Researcher: The target is tRNA(adenine(34)) deaminase from Galdieria, possibly one domain of it.
Target sequence: MSNDRDFQRMRLALTQARRALQLGEVPIGCIIFSEKGEVLARSGNRCNELINSTRHAELEALQVSRLLLGETFHSEIQKAELFVTCEPCIMCAGALLTVGIRRVVFGCRNDRFGGCGSVLELNDGSCGLPEGGKPFDCIGGILEEESIALLRLFYEGPNPNAPRPKKKNRKNKQASLEPSFTTEIS
Starting binder sequence: EEFTEEEEKLLDKLFEKFKKFMENFKGGNPNDFFDEFFDEIEDDFEDYPTKKFYKFLYRLFIRYLKNL

Structure prediction before any mutation:
Amino acid sequence: MSNDRDFQRMRLALTQARRALQLGEVPIGCIIFSEKGEVLARSGNRCNELINSTRHAELEALQVSRLLLGETFHSEIQKAELFVTCEPCIMCAGALLTVGIRRVVFGCRNDRFGGCGSVLELNDGSCGLPEGGKPFDCIGGILEEESIALLRLFYEGPNPNAPRPKKKNRKNKQASLEPSFTTEIS
Amino acid sequence: EEFTEEEEKLLDKLFEKFKKFMENFKGGNPNDFFDEFFDEIEDDFEDYPTKKFYKFLYRLFIRYLKNL
């Protein structure tokens, strides 16, 4: 089946996620491939590096692709496929609709903010399209256990038996400091 | 599909709160940003179904991305 290519490409996205982990970012990685299979962008989360909470891996990869392609960005991105280790959040799914990406493949789910099936299904256009936007094909679950493992390393740290003092921070237990056991968050 | 006039006014208020929250969040942990923002606004959506709340966030983010 065609899944061998999807798995190989997700492994490349996981390499970007591991780099993000080493840089102190949430370990989410993203790679965009052209129609011909060329890499248009590699990126990870850069929220802490850029001190900007909106600098998610998908948006960074789109920016890199735009710089690379210049005037042809609009036409080429509509034929491209994006691989990301965690389900795009609502913001990133909206950006992907806006640019008209052809296909998105993700690893683990983002139960809290996922816009590609978890909290909304934006990918099929059922919640409305942004101006000029297009729905995209979407597949999840590719190497999801590796994606989950990286997220757990970030949120639990290298000390797996560390206490969970953030229990009274009601939101931290689901997203940032103590994700649930279904922590398929980006 | 369609936000009512009242919902559009709420979206306008939400967008201004979001911009202000972004400006005031300097020095905080970026990973906590959306959780803290959602905590600040959740009372505004107490009368709305959860799915509608996420649709407001969708509209907010589309507007934010367009203004970048």
């Amino acid at each position: 089946m065609s899944n061998d290519r999807d798995f190989q490409r997700m492994r490349l996205a996981l390499t970007q996620a591991r780099r993000a982990l080493q840089l102190g970012e949430v370990p989410i990685g993203c790679i965009i491939f052209s129609e011909k299979g060329e890499v248009l962008a590699r990126s990870g989360n850069r929220c802490n590096e850029l001190i900007n909470s909106t600098r998610h891996a998908e948006l960074e990869a789109l920016q890199v692709s735009r710089l690379l392609l210049g005037e042809t960005f609009h036409s080429e991105i509509q034929k491209a496929e994006l691989f990301v280790t965690c389900e795009p959040c609502i913001m990133c799914a909206g950006a992907l609709l806006t640019v008209g990406i052809r296909r998105v493949v993700f690893g683990c789910r983002n139960d809290r903010f996922g816009g590609c099936g978890s909290v909304l299904e934006l990918n099929d256009g059922s919640c409305g399209l942004p101006e000029g936007g297009k729905p995209f094909d979407c597949i999840g679950g590719i190497l999801e256990e590796e994606s989950i493992a990286l997220l757990r390393l970030f949120y639990e740290g290298p000390n797996p038996n560390a206490p969970r003092p953030k229990k009274k921070n009601r939101k931290n237990k689901q997203a940032s400091l103590e994700p649930s056991f279904t922590t398929e968050i980006s | 599909e369609e936000f009512t006039e009242e919902e559009e006014k709420l979206l306008d208020k939400l967008f201004e709160k979001f911009k202000k929250f972004m400006e005031n969040f300097k020095g905080g942990n970026p990973n906590d940003f959306f959780d803290e923002f959602f905590d600040e606004i959740e009372d505004d959506f107490e009368d709305y179904p959860t799915k509608k709340f996420y649709k407001f966030l969708y509209r907010l983010f589309i507007r934010y991305l367009k203004n970048l």

Modeller: Poses and effects on binding alike come from a structure prediction model, not from measurement, and real binding may differ.

Researcher: The first mutant carries D35N and K55E. In the starting design, the binder's Asp35, on its second helix, forms a salt bridge with the target's Arg112. Lys55, on the third helix, lies against the target's Leu120. Any binding penalty from D35N plus K55E?

Modeller: Yes, a predicted penalty. Asn35 makes only light contact with Arg112 and Leu177, while Glu55 still rests on Leu120, and the whole pose shifts. A likely reason is charge: asparagine has none, so the salt bridge to Arg112 is gone. The two replacements came together, so K55E may share the blame. The starting design remains the running best.

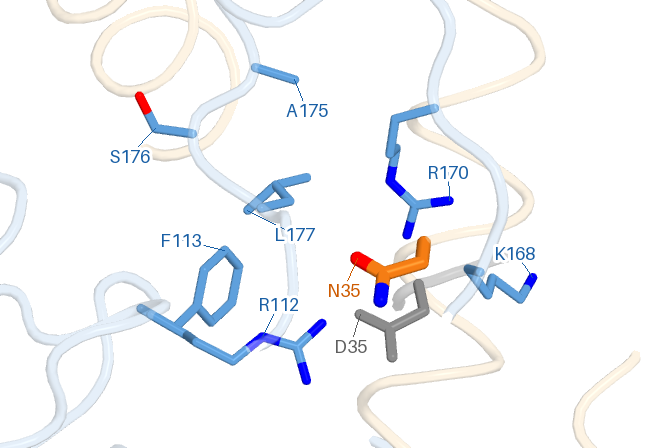
Close-up of D35N, with the old side chain in gray, the new one in orange and target residues including Arg112 and Leu177 in blue. Here and below, any dashes link polar atoms that lie close in one sampled model; only those that persist from model to model count as bonds in the text.

Researcher: Next, F15L, M22A and E42A together. Phe15 on the first helix and Glu42 on the second have no lasting contact with the target. Met22, on the first helix, only brushes Asn52 and Thr54. Classify the triple mutant as affinity-enhancing, affinity-reducing or neutral toward the target.

Modeller: Affinity-reducing, by prediction. Ala22 still brushes Asn52 and Thr54, and now Ser53, while the other two positions stay out of contact. The pose moves, and the binder's Asn29 comes to rest on the target's Pro163. These contacts don't explain the loss. The running best is unchanged.

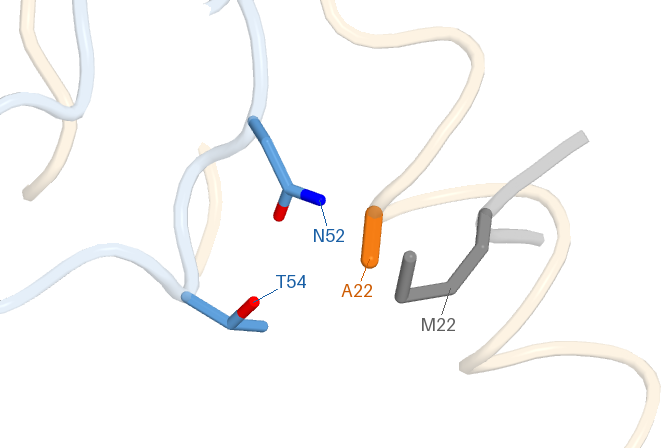
Close-up of M22A beside the target's Asn52 and Thr54.

Researcher: Now F33L, D39Y and K55E, again from the starting design. Phe33 on the second helix sits against the target's Ser53, Asp39 on the same helix has no steady partner, and Lys55 lies on Leu120. So if I introduce all three, does binding go down?

Modeller: Yes, the model expects it to drop. Leu33 keeps only a light touch on Ser53, Tyr39 grazes Arg170 and Lys171, and Glu55 has slight contact with Leu120 and Cys127. In the shifted pose, Phe25 gains Ser53 and Asn31 gains Phe113, but Pro30 loses Ser53. Leucine is smaller than phenylalanine, which may weaken the hold at Ser53, though no single replacement can be blamed. The running best stays put.

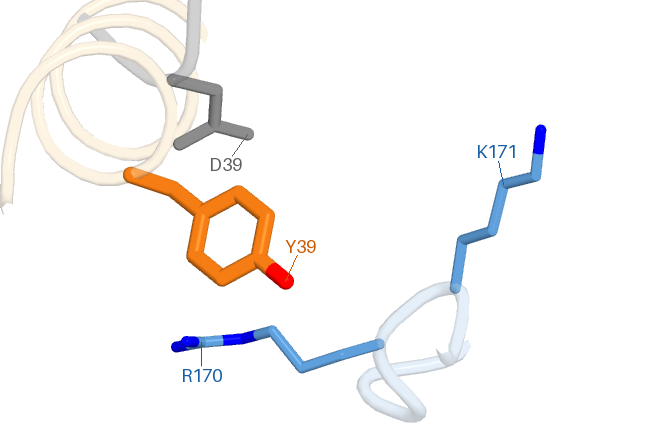
Close-up of D39Y near the target's Arg170 and Lys171.

Researcher: P30F, D35T and F61Y come next. Pro30, at the start of the second helix, contacts the target's Cys47, Asn48 and Ser53, and its backbone hydrogen-bonds to Ser53. Asp35 has its salt bridge with Arg112. Phe61, on the third helix, covers Ile90 and Met91. Claim: this mutant is a better binder than the running best. Agree or disagree?

Modeller: Disagree; it is predicted to bind far worse. Phe30 turns to His56 and Met91, Thr35 to Lys166, and Tyr61 keeps Met91 but not Ile90. Tyr54 gains Phe113 and a hydrogen bond to the backbone of Arg112, yet Phe33, Phe38 and Tyr64 lose their partners. Uncharged threonine can't replace the salt bridge, which probably contributes, but the three effects can't be separated. The mutant is dropped.

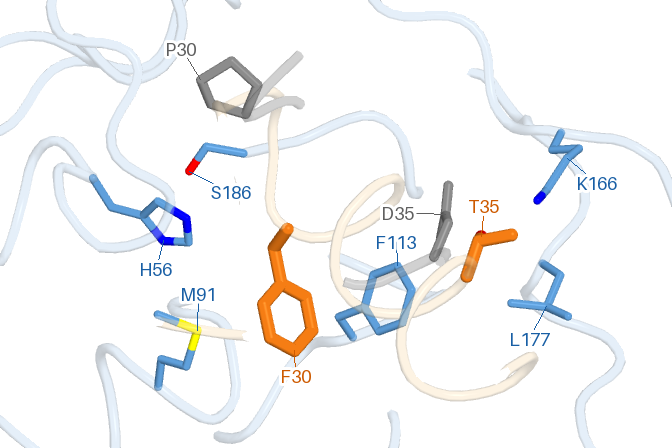
Close-up of P30F and D35T, with the old binder laid onto the new pose, near the target's His56, Met91 and Lys166.

Researcher: Then F34L, F38K and Y64I. Phe34 on the second helix has light contact with several target residues, among them Met91 and Phe113. Phe38, one turn on, rests on Phe113, and Tyr64 on the third helix rests on Thr54. Any binding penalty from this set?

Modeller: Yes, a penalty is predicted. Leu34 settles firmly on Phe113, but Lys38 and Ile64 have no steady contact. Asp35 and Tyr54 also reach Phe113, while Leu65 loses Met91. Losing the aromatic contacts at 38 and 64 is a plausible cause, with the share of each unknown. The starting design is still the running best.

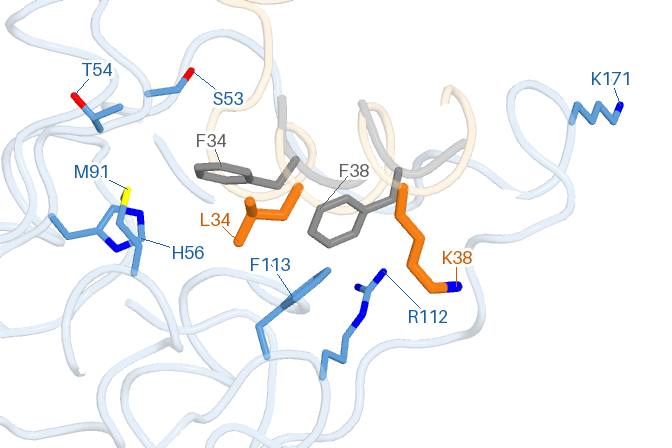
Close-up of F34L and F38K around the target's Met91 and Phe113.

Researcher: Y54L with L57N. Tyr54, on the third helix, covers the target's Ile90, Val119 and Leu120. Leu57, on the same helix, just reaches Ile90. Classify this mutant: affinity-enhancing, affinity-reducing or neutral?

Modeller: Affinity-reducing, and strongly so in the prediction. Leu54 keeps Val119 and Leu120 but loses Ile90, and Asn57 still just reaches Ile90. Tyr58 and Phe61 let go of Ile90 too as the pose shifts. Leucine offers less surface than tyrosine, and polar asparagine suits a greasy patch poorly; either could matter. Nothing is carried forward.

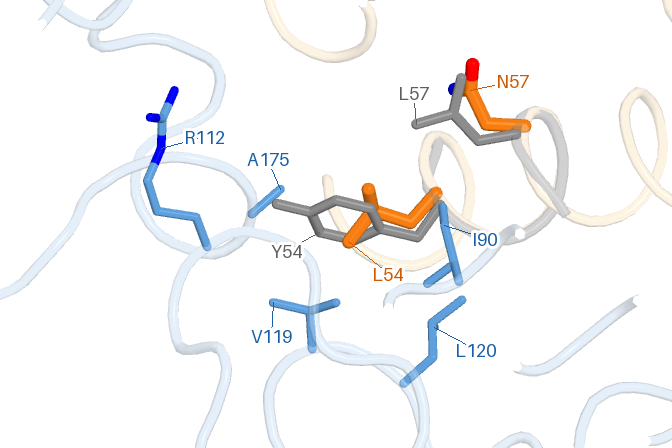
Close-up of Y54L and L57N near the target's Ile90, Val119 and Leu120.

Researcher: Same position, another side chain: Y54W, with D39A. Tyr54 has the contacts just described, and Asp39 has no steady one. So if I introduce the pair, does binding go down?

Modeller: No, it is predicted to hold steady. Trp54 keeps Ile90, Val119 and Leu120 and adds Phe113, while Ala39 touches nothing lasting. Tryptophan is also large and aromatic, which probably lets it stand in for tyrosine. With no gain predicted, the running best keeps Tyr54 and Asp39.

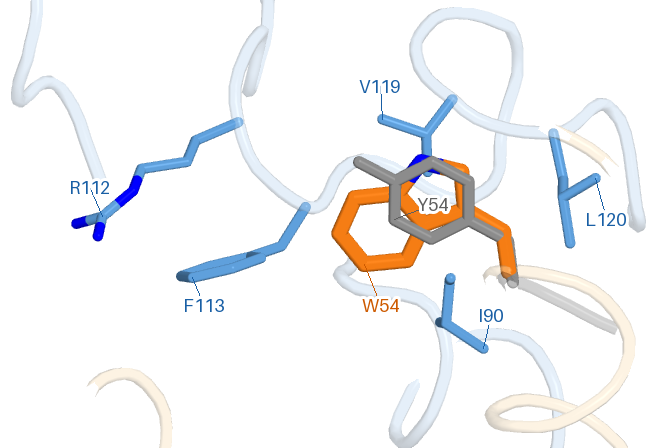
Close-up of Y54W among the target's Ile90, Phe113, Val119 and Leu120.

Researcher: F25L and D39N now. Phe25, in the loop before the second helix, only skims the target's Ser53, and Asp39 is without a steady contact. Claim: this mutant is a better binder than the running best. Agree?

Modeller: Disagree; the model has it binding worse. Leu25 rests on Thr54 and Asn39 grazes Lys168. The loop gains hydrogen bonds, from the backbones of Lys26 and Gly28 to Ser53 and Asn48, and from Asn29 to Tyr155. Against that, Pro30 loses Ser53, Phe38 loses Phe113 and Tyr64 loses Thr54. Those losses may outweigh the gains, but the contacts don't settle it. The starting design stands.

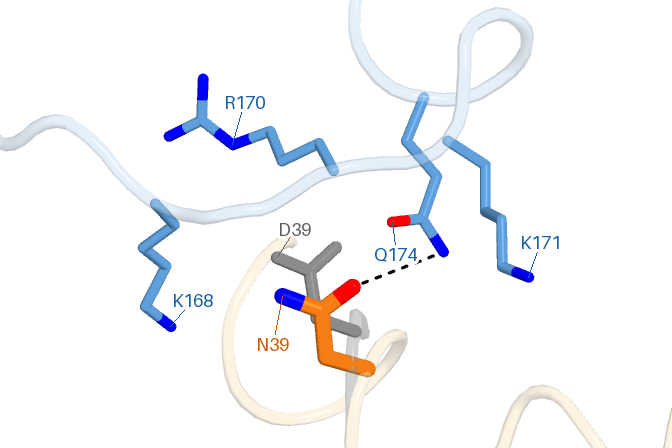
Close-up of D39N near the target's Lys168.

Researcher: F25Y, F34L and F61Y. Phe25 skims Ser53, Phe34 has its scattered light contacts, and Phe61 covers Ile90 and Met91. Any binding penalty?

Modeller: None; a bonus is predicted. Tyr25 now lies against the target's Cys47, Ile51, Asn52 and Ser53 and hydrogen-bonds to Asn48. Leu34 rests on Phe113, and Tyr61 keeps Met91 alone. Elsewhere, Asp32 forms a salt bridge with Arg112 and Gly28's backbone bonds to Asn48, though Pro30 loses Ser53 and Leu65 loses Ala95. Tyrosine's added hydroxyl likely helps at 25, but the three replacements aren't separated. This mutant becomes the running best.

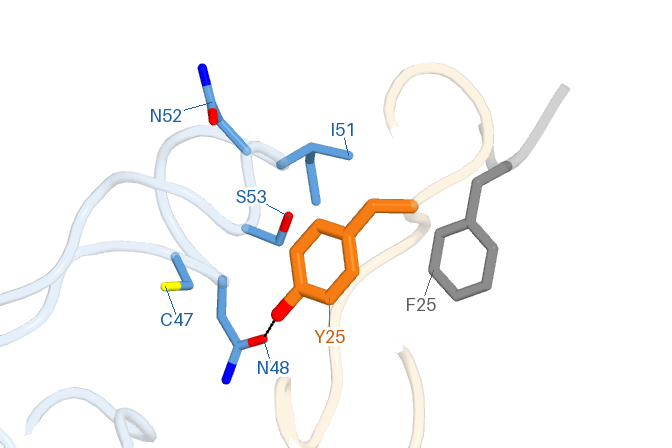
Close-up of F25Y against the target's Cys47, Asn48, Ile51, Asn52 and Ser53.

Researcher: From this new running best, Y25L, F38H and E46D. Tyr25 has the contacts just listed, Phe38 rests on Phe113, and Glu46, in the loop after the second helix, touches nothing steadily. Affinity-enhancing, affinity-reducing or neutral?

Modeller: Affinity-reducing, the model predicts. Leu25 keeps only Ser53, and His38 and Asp46 have no steady contact. Gly28's backbone swaps Asn48 for Ser53, and Asp32 loses its salt bridge with Arg112. Leucine can't hydrogen-bond through its side chain, a likely part of the loss, though F38H may add to it. The running best keeps Tyr25.

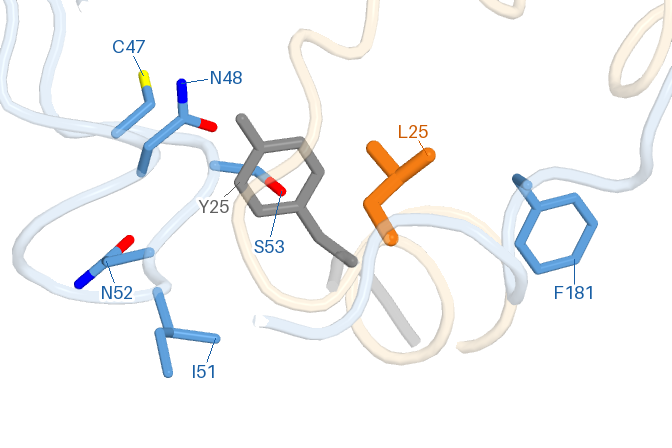
Close-up of Y25L near the target's Cys47, Asn48 and Ser53.

Researcher: F38Q, F45E and I62H. Phe38 rests on Phe113, Phe45 at the far end of the second helix has no steady contact, and Ile62 on the third helix sits on the target's Gly94 and Pro130. Does binding go down if I introduce these?

Modeller: Yes, it drops a long way in the prediction. Gln38 merely grazes Lys166, Glu45 stays out of contact, and His62 has only faint contact with Thr98 and Pro130. Tyr25 also loses Cys47 and its bond to Asn48. Histidine is more polar than isoleucine and probably suits the spot by Pro130 less well, but the other two replacements may contribute. The running best is kept.

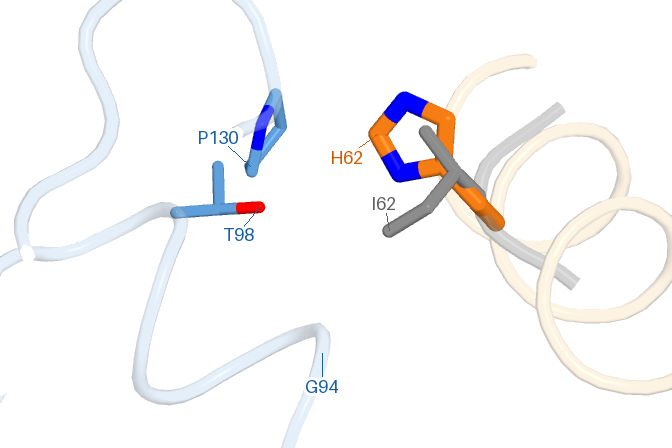
Close-up of I62H near the target's Gly94, Thr98 and Pro130.

Researcher: Y25R, E46R and I62L. Tyr25 has its broad contact and the bond to Asn48, Glu46 is idle, and Ile62 sits on Gly94 and Pro130. Claim: this one binds better than the running best. Agree or disagree?

Modeller: Disagree; much worse binding is predicted. Arg25 only grazes Ile51 and Ser53, and Arg46 touches nothing lasting. Leu62 holds Gly94 and Pro130 just as isoleucine did. Asp32 loses Arg112 and Phe33 loses Ser53. Losing the aromatic ring at 25 is the likeliest cause, though E46R can't be excluded. The mutant is set aside.

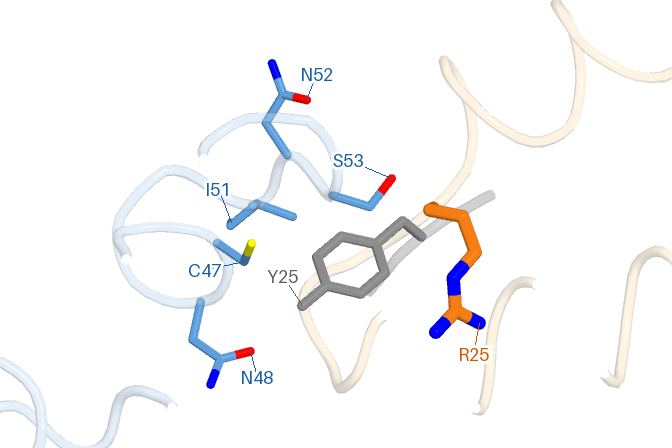
Close-up of Y25R near the target's Asn48, Ile51 and Ser53.

Researcher: G28M and F38K. Gly28, in the loop before the second helix, hydrogen-bonds through its backbone to the target's Asn48, and Phe38 rests on Phe113. Any binding penalty from the pair?

Modeller: Yes, a large one is predicted. Met28 only skims Ser53 and Thr54, and its bond to Asn48 is gone. Lys38 finds no steady partner. Tyr25 loses Cys47, Ile51 and Asn48, while Met22 and Phe33 move onto Met91. Methionine is far bulkier than glycine and may not fit so close to the target, but F38K came along with it. The running best doesn't change.

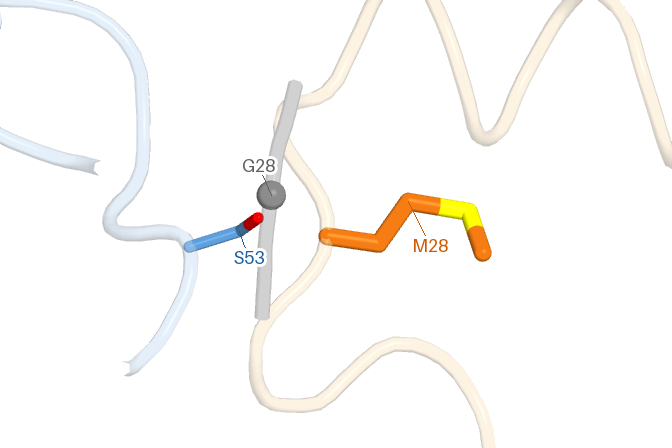
Close-up of G28M near the target's Ser53, with the old binder laid onto the new pose.

Researcher: N31R, Y58W and Y61I. Asn31, early in the second helix, contacts the target's Arg112 and Phe113, with a backbone hydrogen bond to Arg112. Tyr58, mid third helix, covers Ile90, Leu97, Leu122 and Cys127 and bonds to the backbone of Gly128. Tyr61 rests on Met91. How would you classify this mutant?

Modeller: Affinity-reducing, by a wide margin in the prediction. Arg31 has only light contact with Ile28, Asn110 and Phe113. Trp58 loses Ile90 but gains Gly94, Leu120 and Pro130, and Ile61 covers both Ile90 and Met91. Since 58 and 61 stay well occupied, N31R is the main suspect: it puts a positive charge near Arg112. That remains an inference. The running best holds.

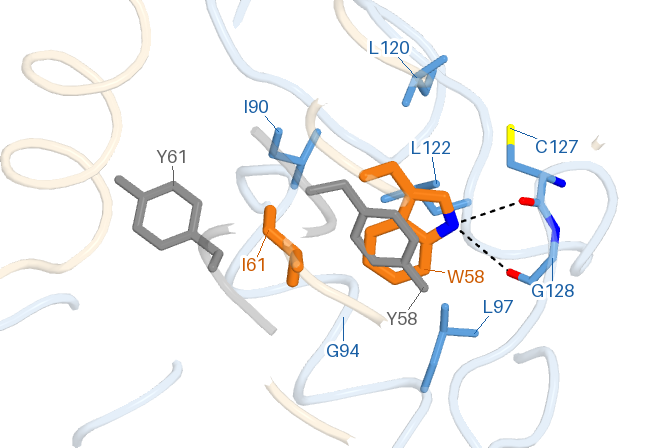
Close-up of Y58W and Y61I among the target's Ile90, Leu97, Leu122 and Cys127.

Researcher: F38K with I62L. Phe38 rests on Phe113, and Ile62 on Gly94 and Pro130. So if I introduce both, does binding go down?

Modeller: No, it is predicted to go up. Lys38 has no steady contact, and Leu62 keeps Gly94 and Pro130. Nearby, Pro30 gains His56, Asn31 hydrogen-bonds to Asn110, and Asp35 reaches Phe113. Why these two replacements should bring that about isn't clear from the contacts, and neither can take the credit alone. The pair is carried forward, giving a new running best.

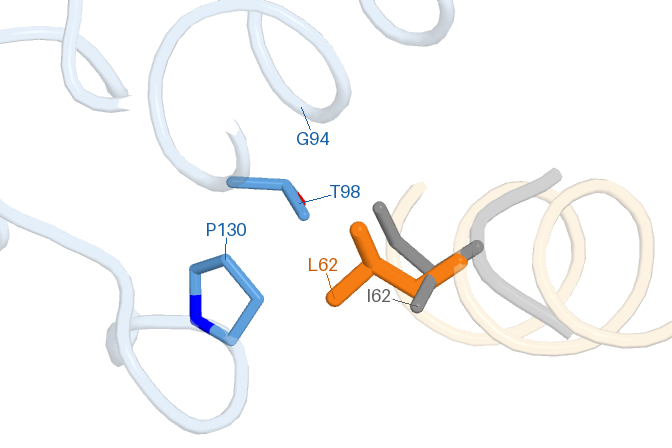
Close-up of I62L on the target's Gly94 and Pro130.

Researcher: From there, P30F, D32L and D35M. Pro30 contacts Cys47 and His56, Asp32 and Asp35 both form salt bridges with Arg112, and Asp35 also rests on Phe113. Claim: this mutant beats the running best. Agree?

Modeller: Disagree; it is predicted to bind far worse. The model doesn't settle on a trustworthy placement for the binder, so no new contacts can be described. Two negative charges facing Arg112 are gone, which fits the loss, though P30F may matter as well. The running best stays.

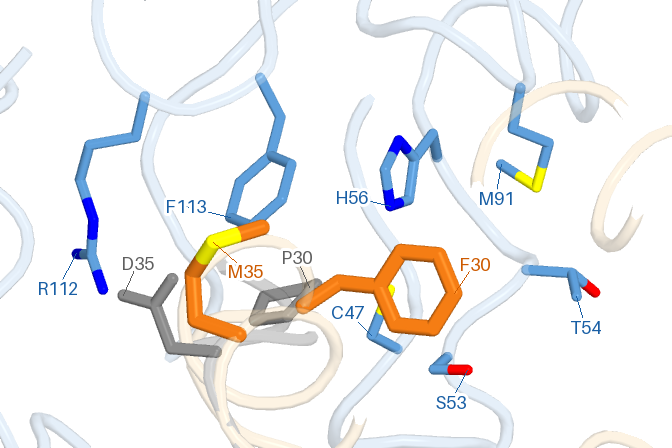
Close-up of P30F and D35M, with the mutant laid onto the earlier pose, near the target's Cys47, His56, Arg112 and Phe113.

Researcher: Last, E1M, N31F and Y54W. Glu1, at the start of the chain, skims Ser126 and Cys127. Asn31 bonds to Asn110 and, through its backbone, to Arg112, and also touches Phe113. Tyr54 covers Ile90, Phe113, Val119 and Leu120. Any binding penalty?

Modeller: Yes, a large predicted penalty. Met1 still skims Ser126, and Trp54 keeps all four of tyrosine's contacts, but Phe31 has no steady contact at all. Tyr25 also loses Cys47, Ile51 and Asn52. Phenylalanine's side chain can't hydrogen-bond to Asn110, so N31F is the likeliest culprit, without proof. The mutant is not kept.

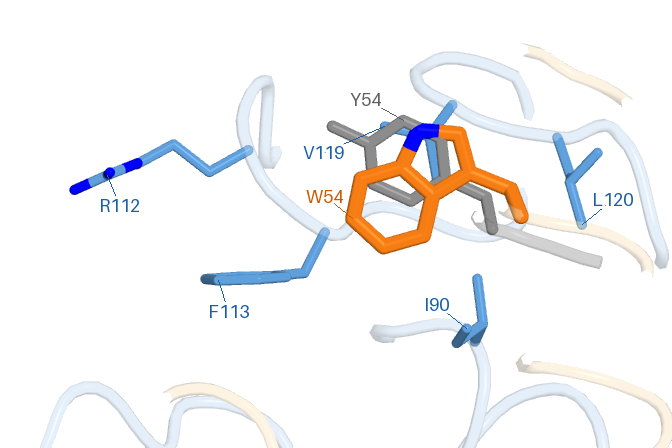
Close-up of Y54W among the target's Ile90, Phe113, Val119 and Leu120.

Researcher: Which design is the overall best, then?

Modeller: The one from F38K plus I62L, built on F25Y, F34L and F61Y. It is predicted to bind far better than the start, with a confident modelled interface.
Final binder sequence: EEFTEEEEKLLDKLFEKFKKFMENYKGGNPNDFLDEFKDEIEDDFEDYPTKKFYKFLYRLYLRYLKNL

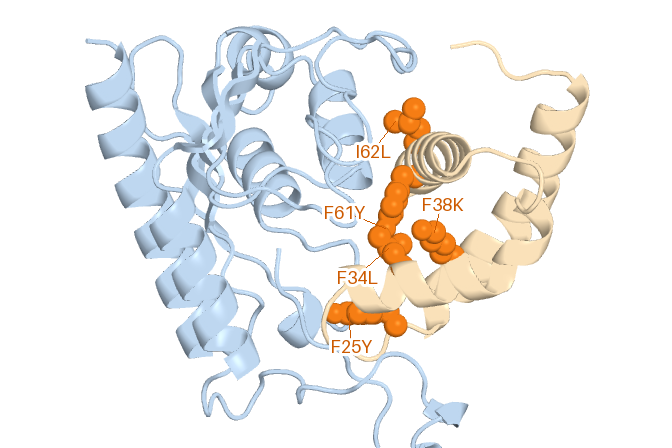
The whole final complex, with the target in pale blue, the binder in pale orange and the side chains that differ from the start (Tyr25, Leu34, Lys38, Tyr61 and Leu62) as orange spheres.

Researcher: What does this target want from a binder?

Modeller: The predictions favor three things. First, a tyrosine at 25, beside Cys47, Asn48 and Ser53: leucine and arginine there both come with losses. Next to it, glycine at 28 and proline at 30 look worth keeping, since bulkier replacements appear only in mutants that fare far worse.

Second, Arg112 wants negative charge. Asp32 and Asp35 supply it, and every mutant that loses either aspartate is predicted to be weaker. Asn31 belongs here too; arginine and phenylalanine both coincide with large drops.

Third, the third helix needs a greasy, largely aromatic face. At 54, tyrosine or tryptophan keeps the contacts with Ile90, Val119 and Leu120, while leucine gives up Ile90. Tyr58 fills the pocket around Leu97, Leu122 and Cys127. At 62, leucine or isoleucine suits Gly94 and Pro130, and histidine is best avoided.

Position 38 is a caution. Lysine there appears in two weaker mutants and in the best design, so its effect seems to depend on its companions. Most replacements were tried in groups, so these preferences are leads to test one at a time.